# Editing a nanobody against a bacteriocin immunity protein

The starting design is a nanobody that sets all three CDR loops against a mostly helical face of its target, a bacteriocin immunity protein from Lactobacillaceae. Every structure and binding outcome here is computed rather than measured.

Target sequence: MSTQSQITQTQVLDAISRAALMLERQDAAQSGLQLLLNEFRRSLLQTSGQAATTVLYHGKIKSYLLQHPSNYPDSVAALSSLLDHFVAAQ

Starting nanobody: EVQLVESGGGLVQPGGSLRLSCAASGFTFRLDFMSWVRQAPGKGLEWIGRIFADESTDYNPSLKSLVTISRDNSKNTLYLQMNSLRAEDTATYYCAKATVVFESEEFDEGDFDYWGQGTTVTVSS

Here is the predicted structure of the unmutated complex.
């Protein structure tokens, strides 16, 4: 990981929320991702094990995106990049 | 249990200003985004805006010039500053919290899981 500040829980939560806000309800792939992102968000808000939760959901999101191609908004790529950096620092 | 309590409403003259507060408890306030919504008498719900944990904001374009949302994480308090108030701004104002996030330009009561009781603002001479 670079010498930048560690990625915080608030940065992850804001990135999840921004991604979910831009997903299209009419697209089946994006609707399914919205469910996954809301599950991730709920888990982070309720648990003391945020690093472990973030690693788990990074894997789930990565698998989901590979299995369900779509024209995802840029906020999804931004979230994926943030989570890649988080996991690399663990 | 999540609790949201609005305060600061009252009677104000046209052109006046008012600051509303929302006291939050029962969840980790600093971690999540929060929203303001209003309901004018006999009308539907109108979304005012939201504020993220990083304090960035999104506003309803029709209200953007009238309102400023802020938060004080040390006090678990959400604020709505309103300026240049008009008779059409008479409404009950609510703070709201969502655990499920939806993409929608049209607002629905079901988009939020938790609501305060509201505080009433009356703009009248």
């Amino acid at each position: 990981m670079s010498t930048q500040s560690q990625i915080t829980q608030t940065q992850v939560l804001d990135a999840i929320s921004r991604a979910a806000l831009m997903l299209e309800r009419q697209d089946a792939a994006q609707s399914g991702l919205q469910l996954l992102l809301n599950e991730f968000r709920r888990s982070l808000l309720q648990t003391s094990g945020q690093a472990a939760t973030t690693v788990l959901y990074h894997g789930k999101i990565k698998s989901y995106l590979l299995q369900h191609p779509s024209n995802y908004p840029d906020s999804v790529a931004a979230l994926s990049s943030l989570l890649d950096h988080f996991v690399a620092a663990q | 249990e999540v609790q949201l309590v609005e305060s600061g409403g009252g009677l104000v003259q046209p052109g006046g200003s008012l600051r509303l507060s929302c006291a939050a408890s029962g969840f980790t306030f600093r971690l999540d985004f929060m929203s303001w919504v209003r309901q004018a008498p006999g009308k539907g719900l109108e979304w005012i805006g939201r504020i993220f944990a990083d304090e960035s904001t999104d506003y309803n374009p029709s209200l953007k010039s009238l309102v400023t949302i802020s938060r004080d994480n040390s006090k678990n308090t959400l604020y709505l500053q309103m300026n240049s108030l008009r008779a059409e701004d008479t409404a009950t104002y609510y703070c709201a919290k969502a655990t499920v996030v939806f993409e929608s330009e049209e607002f629905d009561e079901g988009d939020f899981d938790y609501w305060g009781q509201g505080t009433t603002v009356t703009v009248s001479s």

Numbering is sequential along each chain, not by an antibody scheme. In CDR1, Asp32 forms a salt bridge with target Arg41. CDR2 lies along the target helix bearing Asp14, Arg18 and Leu21, while CDR3 reaches from target Arg41 to the loop at Arg25. Each mutant is made from, and compared with, the best design so far: the incumbent.

## Mutant 1

Q: What does F52L do in CDR2?

A: Predicted affinity falls sharply. Phe52 rests against target Asp14, Arg18 and Leu21, and with leucine the nanobody cannot be placed reliably. A broad, flat ring probably covers this helix better than a smaller, branched side chain.

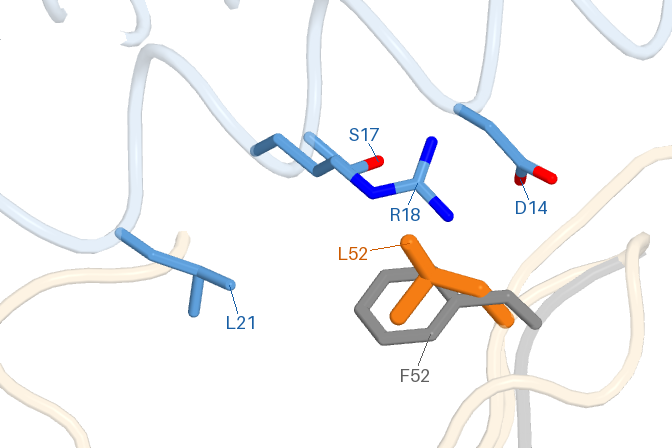
F52L beside target Asp14, Arg18 and Leu21, with the old side chain gray, the new one orange and target residues blue. Dashes in these pictures mark polar contacts in a single prediction; a bond that most other predictions lack is treated as absent in the text.

## Mutant 2

Q: How do R50W and A53Y fare together in CDR2?

A: They are strongly disfavored by the calculation. Arg50 originally touches target Leu21, while Ala53 meets target Thr10 and hydrogen-bonds through its backbone to Asp14. The mutant has no dependable placement. Bulky rings may crowd the helix, but neither edit can be blamed alone.

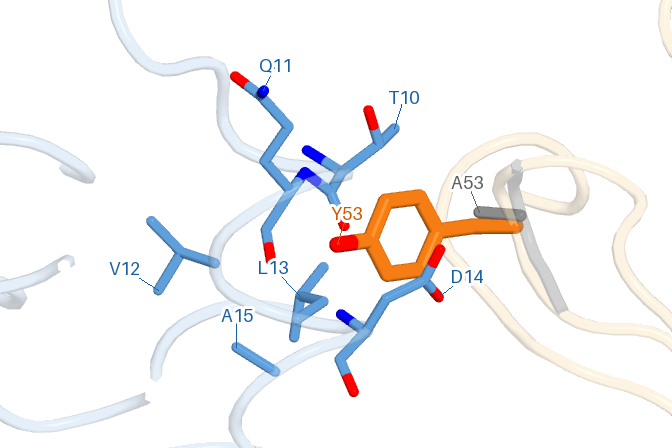
A53Y laid onto the incumbent's pose, near target Thr10, Leu13 and Asp14.

## Mutant 3

Q: What follows from A98E in CDR3?

A: Predicted affinity is about unchanged, so Ala98 stays. Both residues hydrogen-bond to target Arg41 through the backbone, and the added carboxylate finds no salt bridge. Binder Phe52 gains contact with target Ser17, while binder Val101 loses its hydrogen bond to target Gln34.

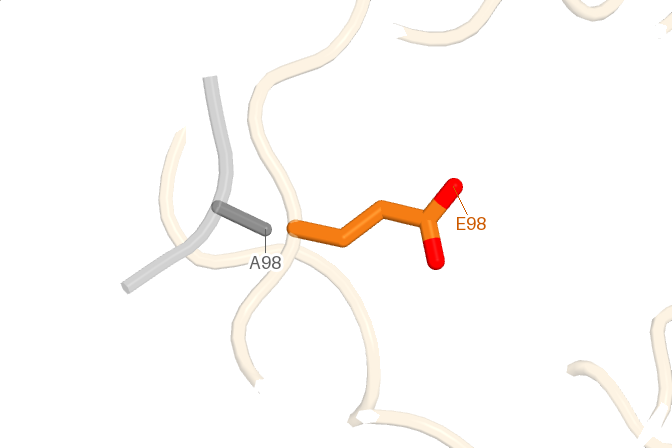
A98E, with no target residue close enough to draw.

## Mutant 4

Q: And T99L, next door?

A: It is predicted to be harmless but no help, and is not kept. Leucine preserves threonine's backbone hydrogen bond to target Arg41, and its larger hydrophobic side chain adds no contact.

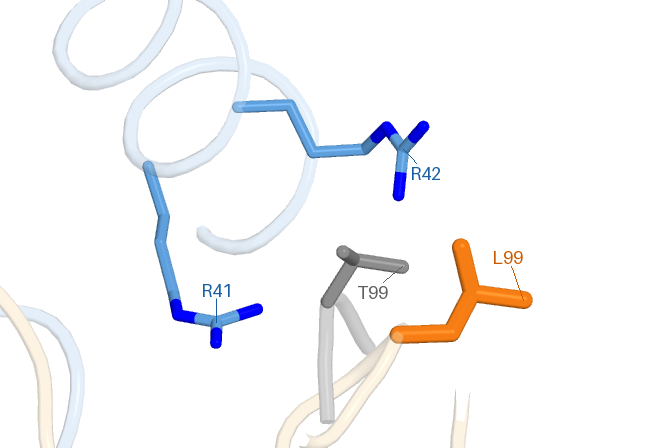
T99L beside target Arg41 and Arg42.

## Mutant 5

Q: How does T99S compare?

A: Predicted affinity rises, making this the incumbent. Serine lacks threonine's methyl group but keeps the backbone bond to target Arg41. Binder Leu31 now reaches target Leu45, and binder Asp111 forms a salt bridge with target Arg25. A smaller residue may let CDR3 settle differently.

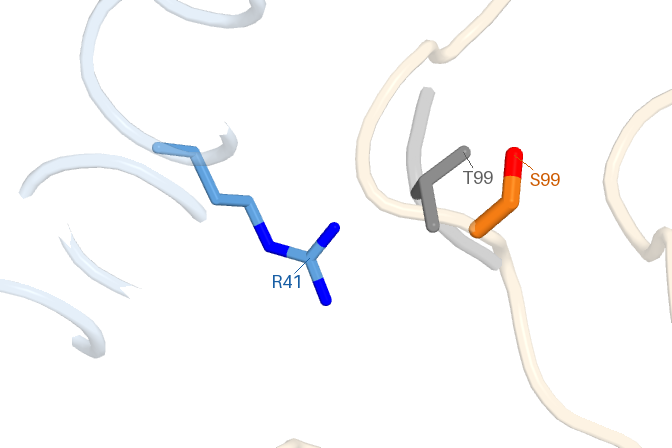
T99S beside target Arg41.

## Mutant 6

Q: What happens with E103P, further along CDR3?

A: The mutant is less likely to bind, by the model, and is set aside. Glu103 only grazes target Arg25, whereas proline lies against target Leu23 and Gln34. These added contacts do not explain the decline; proline's restricted backbone may suit this version of the loop poorly.

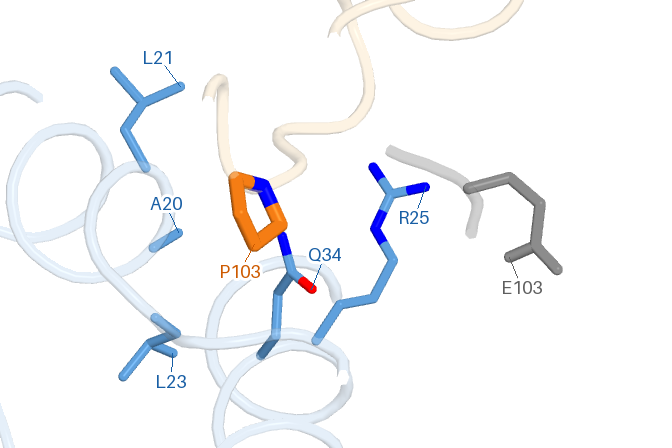
E103P near target Leu23, Arg25 and Gln34, with the old binder laid onto the new pose.

## Mutant 7

Q: What comes of pairing F102S with F112Y in CDR3?

A: The pair is predicted to be helpful, and both edits carry forward. Phe102 merely brushes target Arg25, while serine's hydroxyl can hydrogen-bond to it. Binder Glu103 gains a bond to that arginine's backbone, and binder Asp32 and Val101 pick up target Leu45 and Ser17, respectively. Neither residue at 112 touches the target consistently, although the credit cannot be divided between the edits.

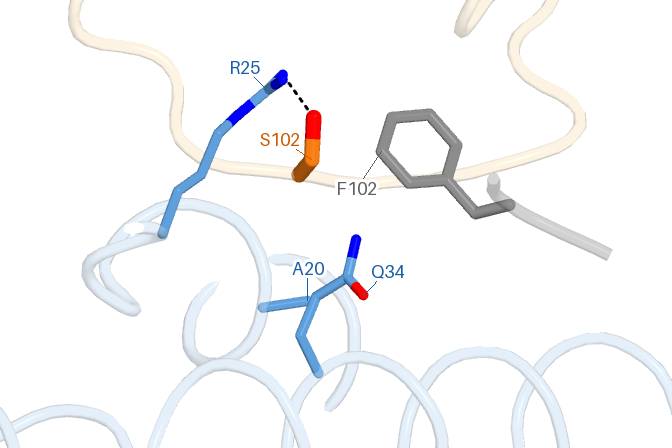
F102S near target Ala20, Arg25 and Gln34, with the old binder laid onto the new pose.

## Mutant 8

Q: What about L31I in CDR1 with S102L in CDR3?

A: Predicted affinity is much lower. Leu31 touches target Gln9, Leu13 and Leu45; isoleucine, branching nearer the backbone, retains only Leu13. Leu102 trades serine's hydrogen bond to target Arg25 for contact with Gln34. Binder Phe33 gains target Arg41, but binder Ala53 leaves target Thr10, and binder Glu103 and Ser104 lose hydrogen bonds to the target backbone. Either edit could be responsible.

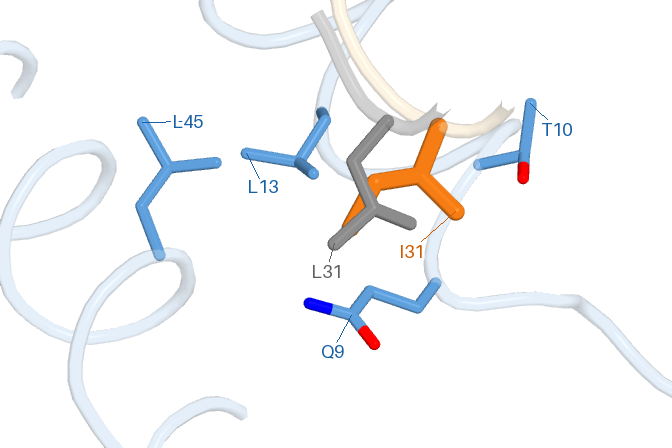
L31I among target Gln9, Thr10, Leu13 and Leu45.

## Mutant 9

Q: How does CDR3 respond to E103Y?

A: Predicted affinity holds roughly level, and the incumbent stays. Tyrosine spreads over target Leu23, Glu24, Arg25 and Gln34, and binder Ser104 gains a hydrogen bond to target Leu21. However, target Arg25 loses its hydrogen bonds with binder positions 102 and 103 and its salt bridge with binder Asp108. The gains and losses plausibly cancel.

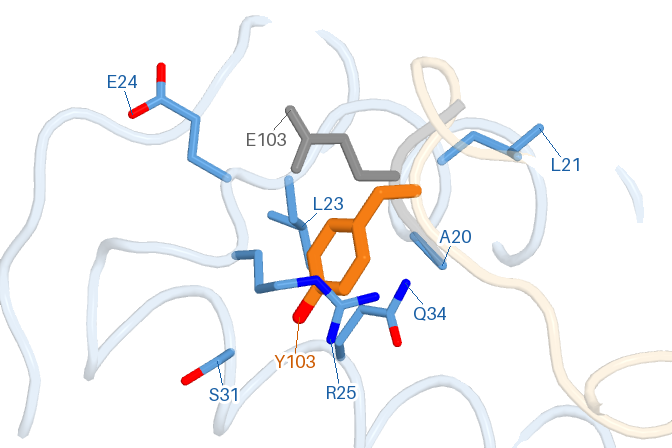
E103Y beside target Leu23, Glu24, Arg25 and Gln34.

## Mutant 10

Q: What is the effect of F52K in CDR2?

A: By the model, the nanobody is far less likely to bind. The ring covering target Asp14, Arg18 and Leu21 is gone, and no trustworthy arrangement emerges. Lysine could in principle pair with target Asp14, but a flexible, charged chain seems a poor substitute for an aromatic surface.

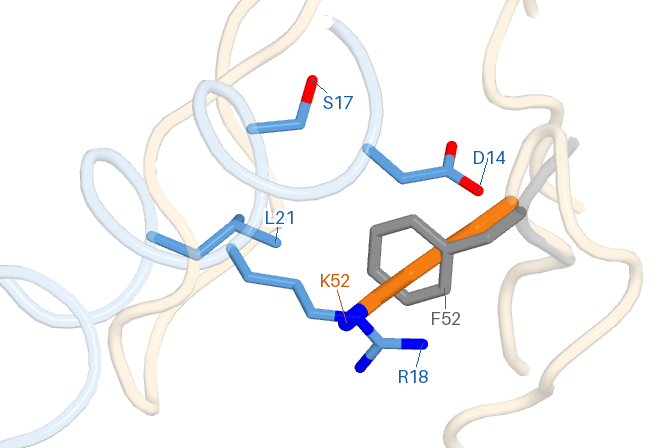
F52K laid onto the incumbent's pose, near target Asp14, Arg18 and Leu21.

## Mutant 11

Q: What does the CDR2 charge reversal D54R do?

A: The calculation neither favors nor disfavors it, so Asp54 remains. Arginine removes the like-charge pairing with target Asp14, keeps the backbone bond to it, and touches target Thr10, Gln11 and Asp14. Position 54 loses its salt bridge to target Arg18, but binder Asp58 forms one instead, which may even out the exchange.

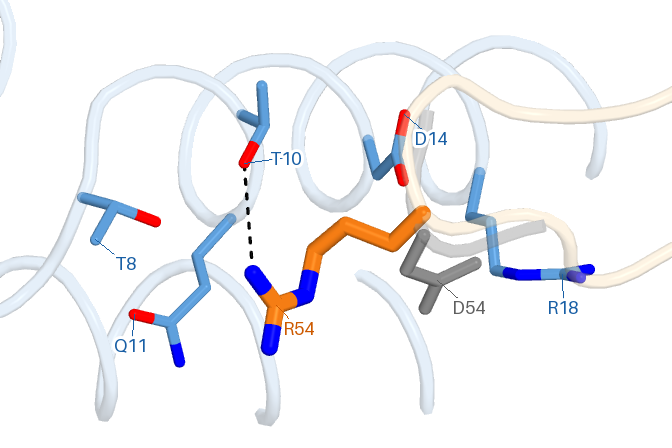
D54R beside target Thr10, Gln11, Asp14 and Arg18.

## Mutant 12

Q: How do F52Q and D58Q perform in CDR2?

A: Together they are predicted to be very harmful. The complex becomes too uncertain to read new contacts. Asp58 has no consistent target partner in the incumbent, whereas Phe52 covers target Asp14, Arg18 and Leu21. Given the other replacements at 52, losing the ring is the likelier cause, though D58Q is untested alone.

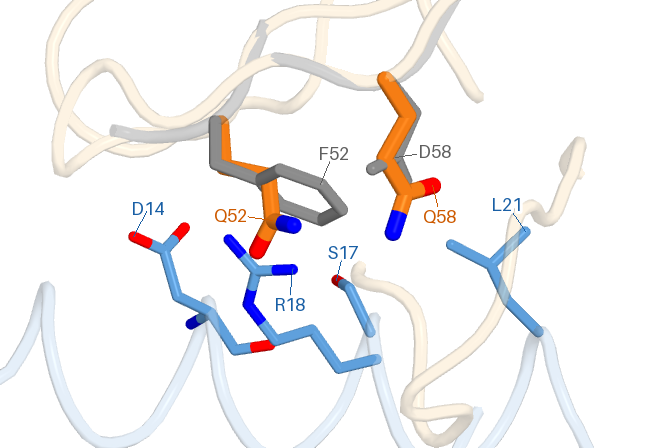
The F52Q, D58Q mutant laid onto the incumbent's pose, near target Asp14, Arg18 and Leu21.

## Mutant 13

Q: What does E103P do in the present incumbent?

A: Predicted affinity is higher, and the edit is kept. Glu103 hydrogen-bonds to the backbone of target Arg25; proline bonds to Arg25 through its own backbone and nestles against target Leu23, Arg25 and Gln34. Binder Ser102 switches its hydrogen bond to target Gln34, and binder Val101 leaves target Ser17. Since this edit is disfavored before F102S and F112Y, its value appears to depend on the surrounding loop, perhaps on the smaller neighbor at 102.

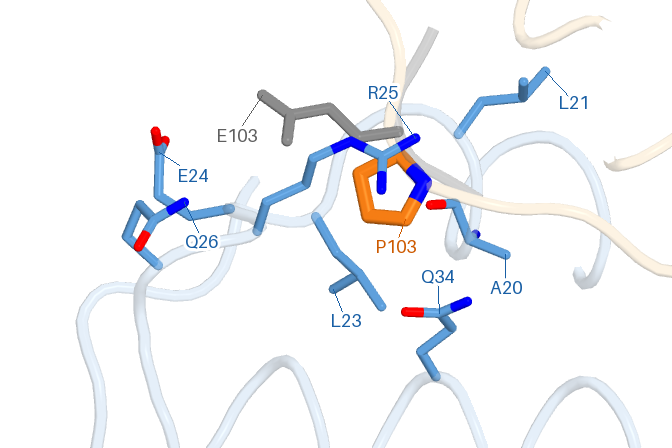
E103P beside target Leu23, Arg25 and Gln34.

## Mutant 14

Q: Where does A98R in CDR3 lead?

A: Predicted affinity falls steeply. The backbone bond to target Arg41 survives, but binder Ser102 loses its bond to target Gln34, and binder Asp108 its salt bridge to target Arg25. Because glutamate is tolerated here in the starting design, arginine's greater length or positive charge near target Arg41 may be the trouble.

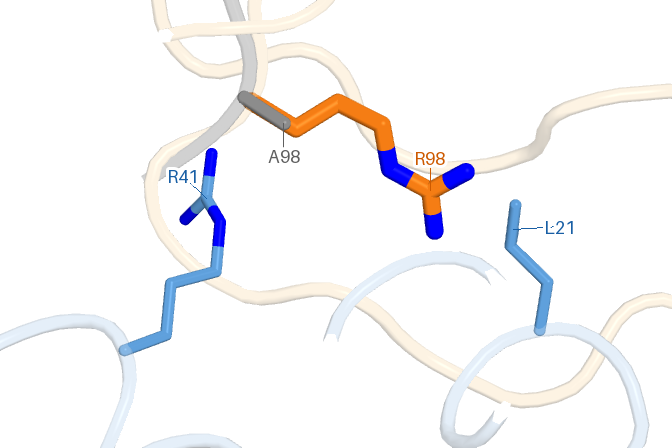
A98R beside target Leu21 and Arg41.

## Mutant 15

Q: What results from F33Y in CDR1 plus S102L in CDR3?

A: The combination is disfavored by the calculation. Either ring at 33 touches target Ser17, while Leu102 replaces a hydrogen bond to target Gln34 with glancing contacts. Binder Val100 and Val101 gain contacts, binder Asp32 leaves target Leu45, and the salt bridge to target Arg25 passes from binder Asp108 to Asp111. Both mutants containing S102L lose ground, suggesting that serine matters, but neither isolates it.

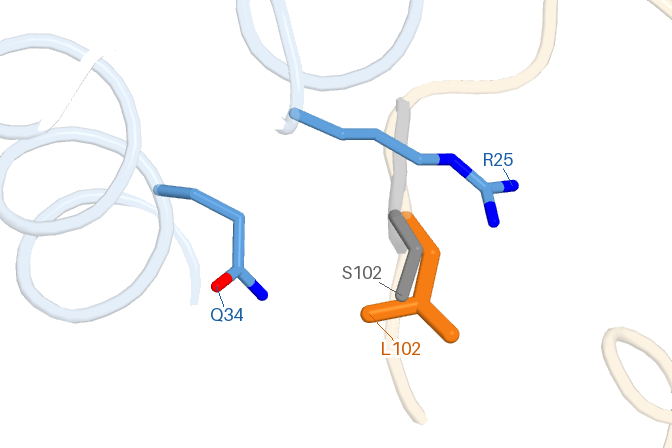
S102L beside target Arg25 and Gln34.

## Mutant 16

Q: How does V101L in CDR3 turn out?

A: Predicted affinity is far lower. Valine sits among target Ala20, Leu21 and Arg41, with a backbone bond to Asn38. Leucine keeps these and adds target Ser17 and a backbone bond to Gln34, while binder Ser102 loses its own bond to that glutamine. The contacts hardly explain so large a fall; the site may be too tight for leucine.

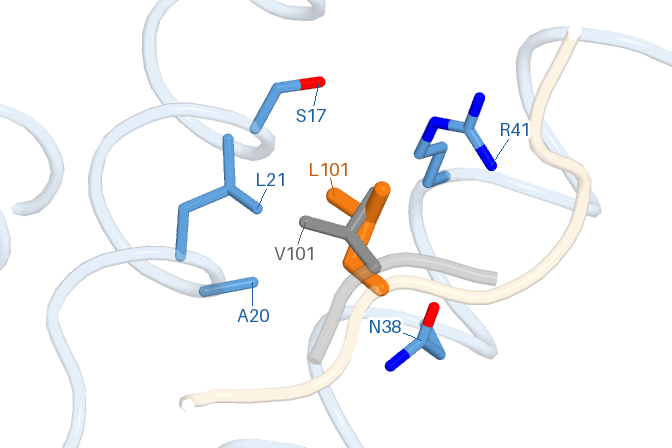
V101L among target Ser17, Ala20, Leu21, Asn38 and Arg41.

## What this target wants

The best design is mutant 13, carrying T99S, F102S, E103P and F112Y. Its modelled interface is confident, and its predicted affinity is far higher than the starting design's.

Final nanobody: EVQLVESGGGLVQPGGSLRLSCAASGFTFRLDFMSWVRQAPGKGLEWIGRIFADESTDYNPSLKSLVTISRDNSKNTLYLQMNSLRAEDTATYYCAKASVVSPSEEFDEGDYDYWGQGTTVTVSS

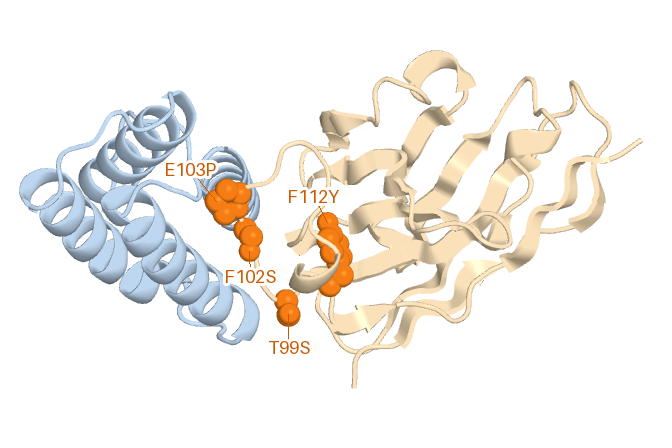
The final complex, with the target pale blue, the binder pale orange and side chains that differ from the start as orange spheres.

The predictions favor phenylalanine at binder position 52, over target Asp14, Arg18 and Leu21, and compact valine at 101, against target Ala20, Leu21 and Arg41. Around this core, binder Asp32, Asp58 and Asp108 pair with target Arg41, Arg18 and Arg25, respectively, though their individual importance is untested. In CDR3, the calculation prefers serine at 99, and proline at 103 once Ser102 and Tyr112 are present.

The predictions argue against replacing the ring at 52, enlarging 101 or putting arginine at 98. Paired edits also cast doubt on bulky rings at 50 and 53, isoleucine at 31, tyrosine at 33 and leucine at 102. Extra contacts alone do not reliably raise predicted affinity: side chains apparently must fit while preserving the polar bonds around target Arg25 and Gln34.